A binder for this site on the DUF4358 domain-containing protein from Paenibacillus had to deal with mixed chemistry. Lysines and arginines lay among aromatic and aliphatic side chains, spread over helices and loops. These basic residues have charged tips but long hydrocarbon stems, so either an acid or a nonpolar group can be a reasonable partner.

The target sequence: MVSKKWVLIGFIMMIGLLSACSSNSAGQALTVAEIQNHMEQKVDFSGVQLRDEGELRKWYGIEPEILEGFVLYTATSNVKADELAILKVKDIRDIAGVMEQIEQRIQAQTVKFKDYRPEEYYLIEKHVLKSKGQFVFFAVSKEADGMEAAYDAAYSY

The starting design, an 80-residue minibinder that met the target with two helices: SMSDDELEEIDEELEIMLFWMLEDAEYLLREVRRMPGGDDEEDEEIKRRIIRFLKFVIDFLLRLLRRLRRRMRERQRRRQ

In silico complex, binder last:
């Protein structure tokens, strides 16, 4: 004999599953990890290393709590300017703030490399920074054009 | 005496250290600017002094980087 308590719990779990099934495929299907995977198949990442929430907060001043997901790569050596950030905000209204924080990062890097390391400064000057829906894409790299192409291709699905 | 190769290695290590110090100073400056404005003048003055100090530290470290790079270039020129 199954108590009414268990029937109710089963019904609540069924409703929860229906809500999960209503999560749409298009916008929800595209994740930072999917973009990262596409990009890693087409672009050489040997000179950069993956960073975590600590570096996102410290280098970029961005709180991870406003993000659905992110990947952040910076150069293995801190005297190289290579960076790649793909961020997905939870609320599209946070895009402007994220873009502003990345502009602040660009300025900080410009000041450090200008008149000091011309090759790195050149890469910073040719950065790619753009947003699309909930996503922000930022790249400083000799591979920046290829990274942008991979980002655009993944998003266009 | 130290060889040119040993001096170059030390200069490269100093360069990396100065970049780390710049990263820390920039982070601290951002955090101080994010602090809520004080409710009285004393708190606001303390915040302004800390910001001024951090800006001075950043500027000083940038000057050291430029001097370090000049030294490394001069050494390289003498080798040629």
């Amino acid at each position: 004999m199954v108590s009414k308590k268990w029937v109710l719990i089963g019904f609540i779990m069924m409703i929860g599953l229906l809500s999960a099934c209503s999560s749409n495929s298009a916008g929800q299907a595209l994740t930072v990890a999917e973009i990262q995977n596409h990009m890693e198949q087409k672009v050489d990442f040997s000179g950069v290393q993956l960073r975590d929430e600590g570096e996102l907060r410290k280098w970029y001043g961005i709180e991870p709590e406003i993000l659905e997901g992110f990947v952040l790569y910076t150069a293995t050596s801190n005297v190289k300017a290579d960076e790649l950030a793909i961020l997905k905000v939870k609320d599209i209204r946070d895009i402007a703030g994220v873009m502003e924080q990345i502009e602040q990062r660009i300025q900080a890097q410009t000041v450090k490399f200008k008149d000091y390391r011309p090759e790195e400064y050149y890469l910073i000057e040719k950065h790619v920074l753009k947003s699309k829906g909930q996503f922000v894409f930022f790249a400083v790299s000799k591979e920046a054009d290829g990274m942008e192409a991979a980002y655009d291709a993944a998003y266009s699905y | 005496s130290m060889s040119d190769d040993e001096l170059e290695e030390i200069d490269e290590e100093l360069e990396i250290m100065l970049f780390w110090m710049l990263e820390d100073a920039e982070y601290l400056l951002r955090e101080v600017r994010r602090m809520p404005g004080g409710d009285d003048e004393e708190d606001e003055e303390i915040k302004r002094r800390i910001i001024r100090f951090l800006k001075f530290v950043i500027d000083f470290l940038l000057r050291l980087l430029r001097r370090l790079r000049r030294r490394m270039r001069e050494r390289q020129r003498r080798r040629q």

Every structure and every effect on binding described here came from computational prediction, with nothing measured. Each design was compared with the parent sequence, meaning the best one up to that point.

## Design 1: F19A

The binder's Phe19, in helix 1, lay against target Asn78, Val79, Lys112, Phe113 and Tyr116. Relative to the parent sequence, F19A seemed in the model to strongly disfavor complex formation. No reliable binding mode emerged. A methyl group probably could not bridge the target loop and helix that the ring had spanned.

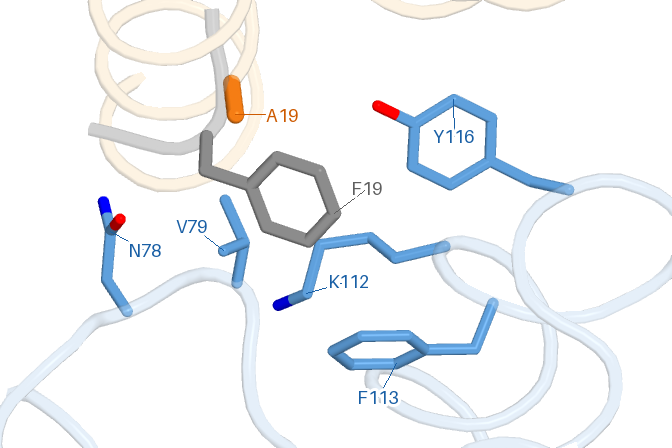
F19A laid onto the parent's pose near target Asn78, Val79, Lys112, Phe113 and Tyr116, with the old side chain gray, the new one orange and target residues blue, as in all the close-ups. Only one of the repeated predictions is pictured each time, with dashes for its possible hydrogen bonds; a bond that most other predictions lack is treated as absent in the text.

## Design 2: F19T

F19T replaced the same ring, between target Asn78 and Phe113, with a short, branched alcohol. The predicted consequence was much worse binding, and Phe19 stayed. The model again could not place the binder with confidence. Threonine likely lacked reach, and it is also less comfortable in a helix.

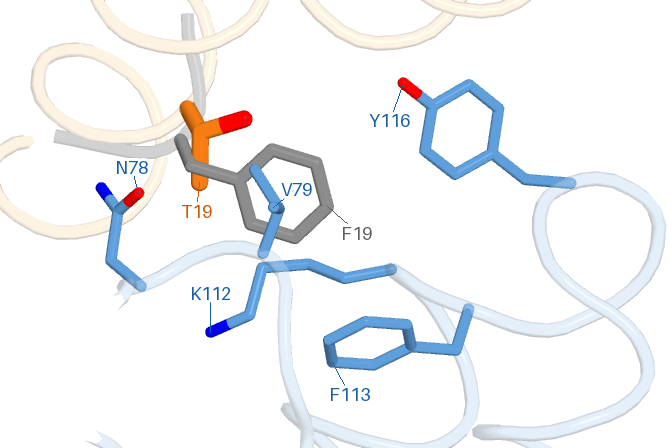
F19T laid onto the parent's pose, with target Asn78, Val79, Lys112, Phe113 and Tyr116.

## Design 3: Y27W

Y27W enlarged the helix 1 aromatic that rested on target Lys58. Computed binding was essentially unaltered, so the mutation was not kept. Trp27 made the same contact, suggesting that either ring could cover the lysine and that the extra area added little.

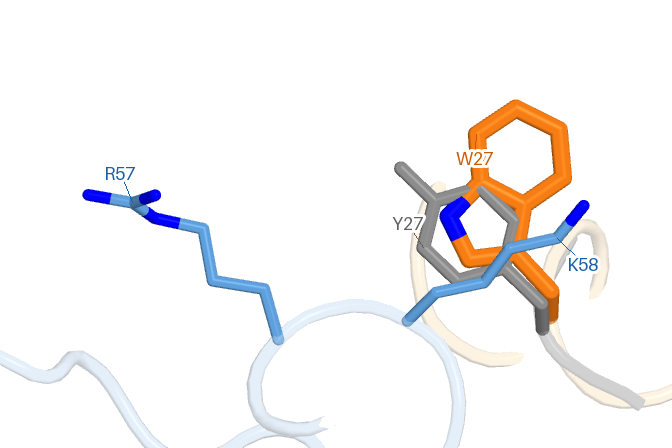
Y27W beside target Arg57 and Lys58.

## Design 4: W20P

The binder's Trp20 sat against target Trp59 and Asn78. W20P, compared with the parent sequence, was predicted to reduce affinity and was dropped. The resulting pose was uncertain. Proline both removes the large indole and interrupts helical hydrogen bonding, and either could have been responsible.

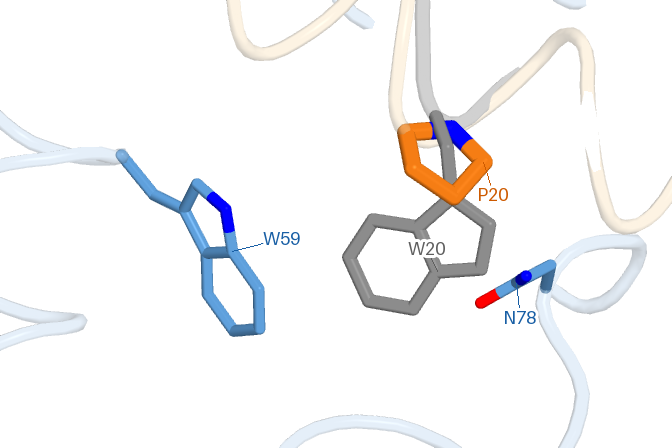
W20P near target Trp59 and Asn78.

## Design 5: Y27R

Y27R put a positive charge where the binder's tyrosine had touched target Lys58. In the prediction, this heavily disfavored the complex, and Tyr27 remained. There was no dependable pose to inspect. Since tryptophan had been tolerated, a plausible reading was that a neutral ring suited this spot, whereas arginine was repelled by target Lys58 and Arg57.

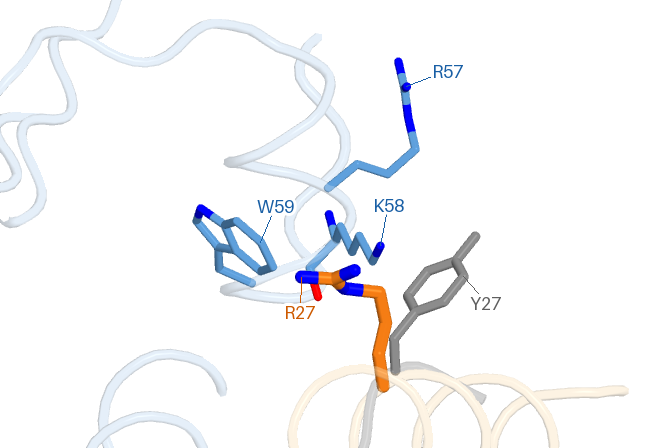
Y27R laid onto the parent's pose, with target Arg57, Lys58 and Trp59.

## Design 6: L22E

L22E introduced an acid at the helix 1 leucine that contacted target Lys112. Modelled binding worsened sharply, and the leucine was retained. The complex could not be confidently modelled. A glutamate beside a lysine looks attractive on paper, but the leucine may have been covering the lysine's hydrocarbon stem, where a carboxylate would shed water without reaching the charged tip.

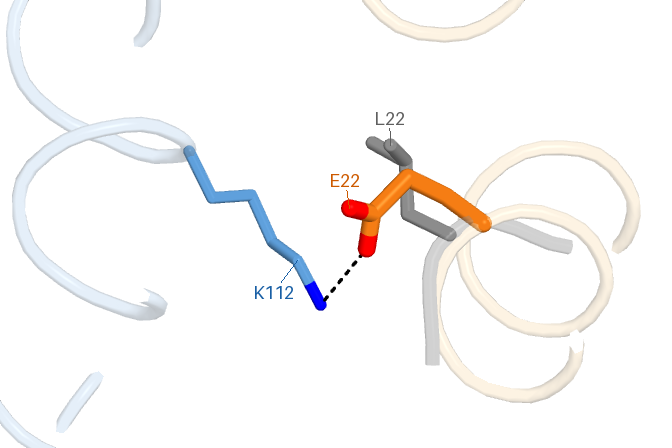
L22E next to target Lys112.

## Design 7: F19M

F19M put a flexible thioether in place of the binder ring that touched target Asn78, Val79, Lys112, Phe113 and Tyr116. Tighter binding was computed, and this became the parent sequence.

Met19 kept Asn78, Lys112 and Phe113 but no longer reached Val79 or Tyr116. Elsewhere, binder Arg69 gained a hydrogen bond to the target's Lys112 backbone while approaching the like-charged Arg117. Binder Glu15 lost its hold on target Tyr116, and binder Leu62 lost target Lys112. These contacts did not clearly explain the gain. Perhaps methionine supplied the nonpolar reach that alanine and threonine lacked, while fitting more easily than a rigid ring.

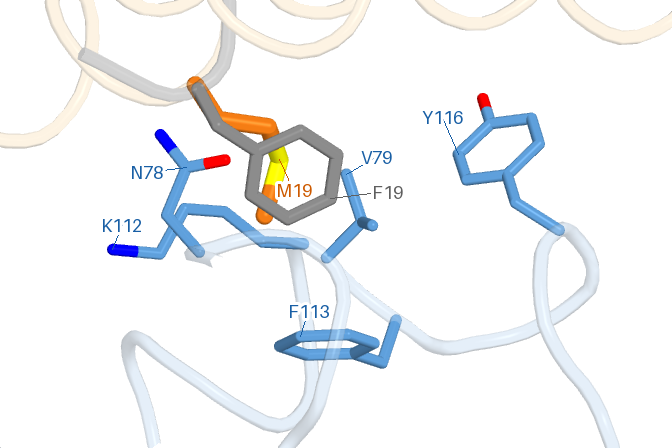
F19M among target Asn78, Val79, Lys112, Phe113 and Tyr116.

## Design 8: E23M

In the new parent, binder Glu23 only grazed target Trp59, Gln109 and Lys112. E23M was predicted to reduce affinity greatly and was discarded. No trustworthy pose was found. Those light contacts hardly accounted for the loss, but Glu23 had formed salt bridges with target Arg105 and Lys112 in the starting design, so its charge probably still mattered.

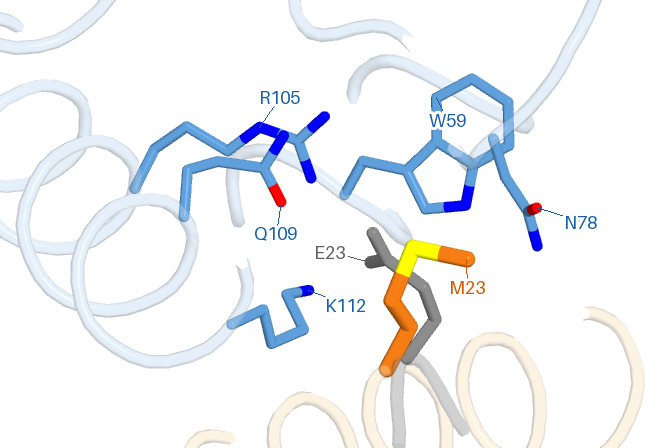
E23M laid onto the parent's pose, with target Trp59, Asn78, Arg105, Gln109 and Lys112.

## Design 9: R69K

Arg69, in the binder's helix 2, hydrogen-bonded to the backbone of target Lys112, leaned on Tyr116 and sat near the positive Arg117. Relative to the parent sequence, R69K seemed in the model to strongly favor complex formation, and it was carried forward alongside F19M.

Lys69 gave up the hydrogen bond but stayed against Tyr116 and close to Arg117. Binder Glu15 recovered its packing and hydrogen bond with target Tyr116 while leaving Val79. Binder Arg30 gained a hydrogen bond to the target's Arg57 backbone, and binder Arg34 stopped packing against target Gly61. The smaller lysine may have let the side chains around Tyr116 settle better.

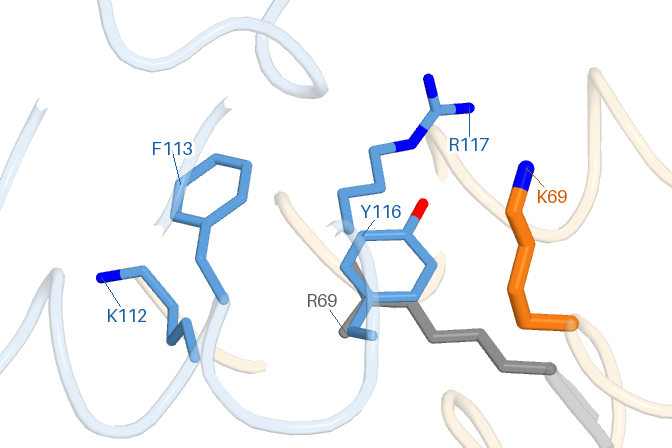
R69K with target Lys112, Phe113, Tyr116 and Arg117.

## Design 10: R66D

R66D reversed the charge of a helix 2 arginine that hydrogen-bonded to the backbone of target Val111 and Lys114 and touched Asp115. Predicted binding fell steeply, so Arg66 stayed. The binder's placement became unreliable. Aspartate cannot donate hydrogen bonds to the carbonyls exposed where a helix ends, and it would likely repel Asp115 as well.

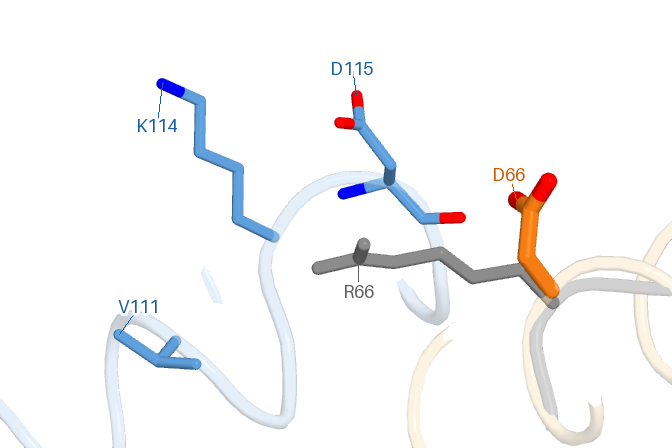
R66D laid onto the parent's pose, with target Val111, Lys114 and Asp115.

## Design 11: L65G

L65G removed the helix 2 side chain that lay against target Tyr116. Much weaker binding was computed, and the parent was unchanged. The model settled on no convincing complex. Glycine would leave part of the tyrosine uncovered and could also loosen the binder's helix, and this design could not separate those effects.

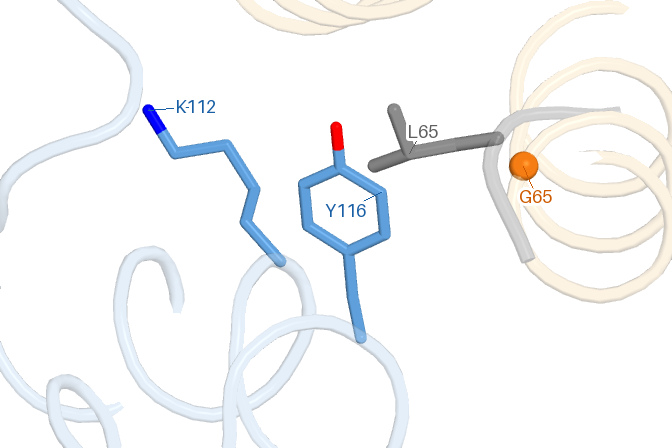
L65G near target Lys112 and Tyr116.

## Design 12: K69M

K69M removed the charge from the binder lysine that rested on target Tyr116 near Arg117. Compared with the parent sequence, it was predicted to lower affinity substantially, and Lys69 was kept. Met69 touched both Tyr116 and Arg117 and the like-charge pairing was gone, so the contacts did not explain the result. Charge alone was not the answer either, since arginine had also trailed lysine. Lysine's particular combination of size and charge may have been what suited this spot.

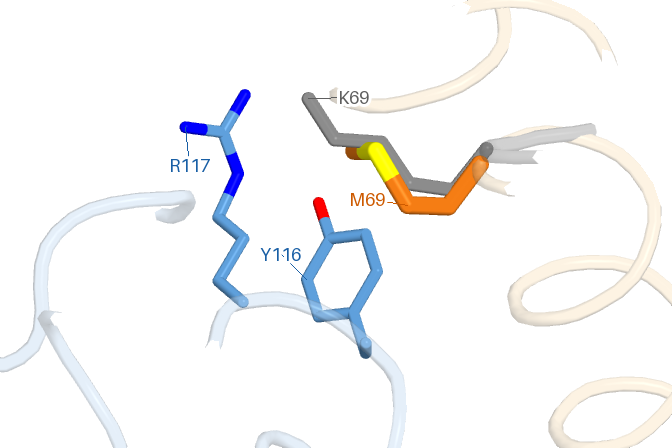
K69M beside target Tyr116 and Arg117.

## Design 13: R34Q

Binder Arg34, in helix 1, hydrogen-bonded to the backbone of target Gly61 and formed a salt bridge with Glu63. R34Q seemed to leave the modelled complex about as favorable as before, and it was not adopted. Gln34 made no consistent contact with the target. The arginine's interactions were probably worth little, as is common for polar contacts that compete with water at an interface's edge.

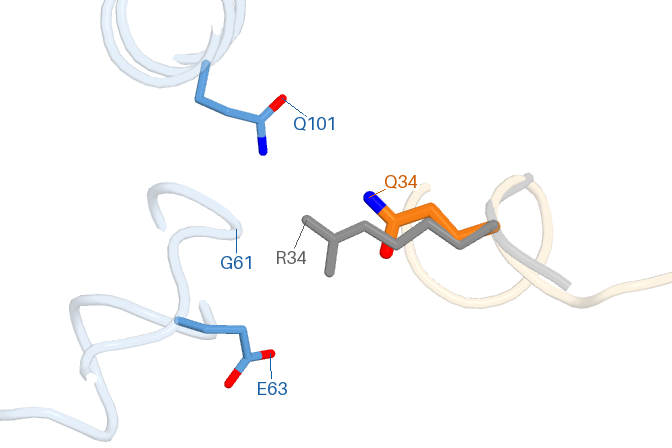
R34Q with target Gly61, Glu63 and Gln101.

## Design 14: I16T

I16T changed a helix 1 residue whose contact with target Asn78 was a backbone hydrogen bond. Binding was predicted to worsen, and Ile16 remained. Thr16 kept that bond, so the contacts offered no explanation. Isoleucine may have supported the binder's own helix or core better.

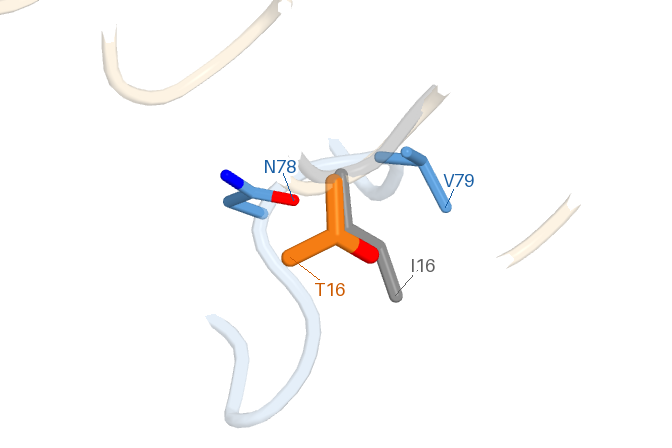
I16T near target Asn78 and Val79.

## Design 15: L62E

L62E placed an acid at the helix 2 leucine that touched target Val111 and Lys112. The computed result was far weaker binding, and the mutation was dropped.

Glu62 found no stable partner, and the binder shifted. Its Glu12 now met target Tyr116 and Arg117, and its Glu13 met Val79. Meanwhile, binder Glu15 lost its salt bridge to target Arg117, and both Ile16 and Met19 lost target Asn78. As at position 22, a carboxylate was probably a poor substitute for nonpolar contact.

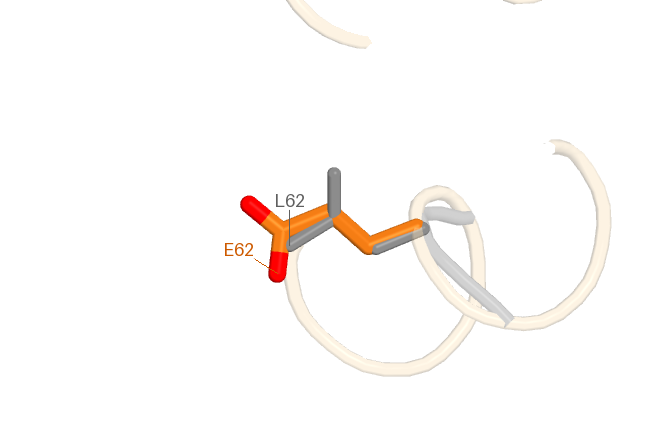
L62E with the old binder laid onto the new pose, where no target residue is close enough to be drawn.

## Design 16: E26F

Glu26, in the binder's helix 1, lay along target Lys112 and formed a salt bridge with it. E26F, compared with the parent sequence, was predicted to enhance affinity, and it was kept.

Phe26 retained contact with Lys112 and extended to target Ala108 and Val111. Binder Met19 now reached target Tyr116 and binder Arg34 hydrogen-bonded to target Gln101, while binder Arg73 lost a hydrogen bond to the Tyr116 backbone. Covering this nonpolar stretch of target helix was likely worth more than the salt bridge, especially as binder Glu23 was paired with Lys112 in this model.

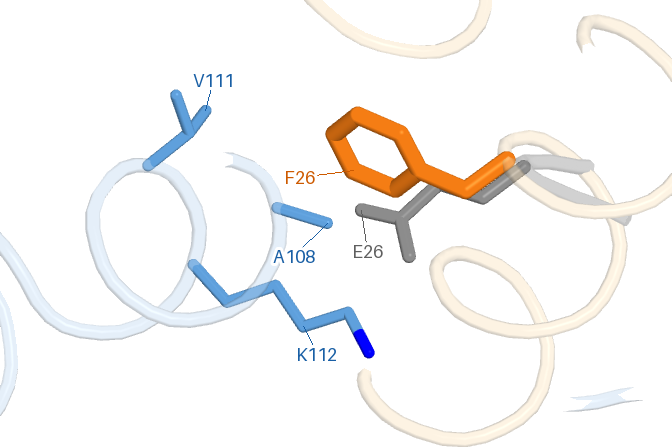
E26F against target Ala108, Val111 and Lys112.

## What the predictions favored

The best design overall was F19M+E26F+R69K, with a confidently modelled interface and far better predicted binding than the start.

Its sequence: SMSDDELEEIDEELEIMLMWMLEDAFYLLREVRRMPGGDDEEDEEIKRRIIRFLKFVIDFLLRLLRRLKRRMRERQRRRQ

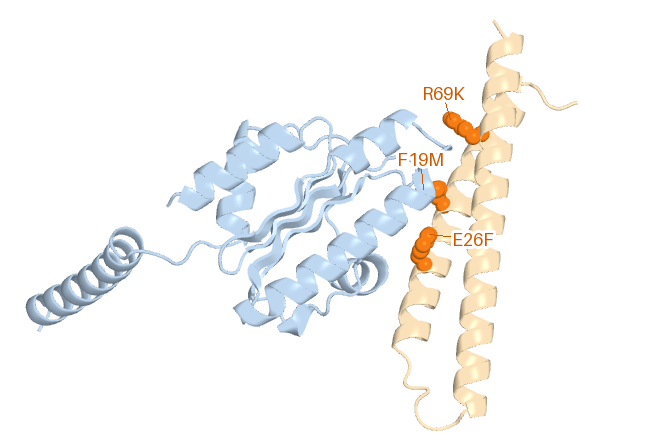
The whole final complex, with the target pale blue, the binder pale orange and the side chains that differ from the start as orange spheres.

The predictions favored nonpolar cover for the target surface from Ala108 to Tyr116. On the binder, that meant a long hydrophobic residue at 19, best filled by methionine among those tried, phenylalanine at 26, and leucines at 22, 62 and 65. Trp20 against target Trp59 and an aromatic at 27 against target Lys58 extended this surface, and isoleucine was preferred to threonine at 16.

Charge was favored at particular binder positions: Glu23 facing target Arg105 and Lys112, Arg66 at the backbone of target Val111 and Lys114, and Lys69 on target Tyr116. Binder Arg34 appeared dispensable. Glu15 and Asp24 formed modelled salt bridges with target Arg117 and Lys58, respectively, but were never varied.

The predictions argued against small side chains at 19, proline at 20, glycine at 65, arginine at 27, aspartate at 66 and methionine at 23 or 69. They also argued against adding acids simply because the site was basic: around target Lys112, positions 22, 26 and 62 all did better with a hydrophobic side chain than with glutamate.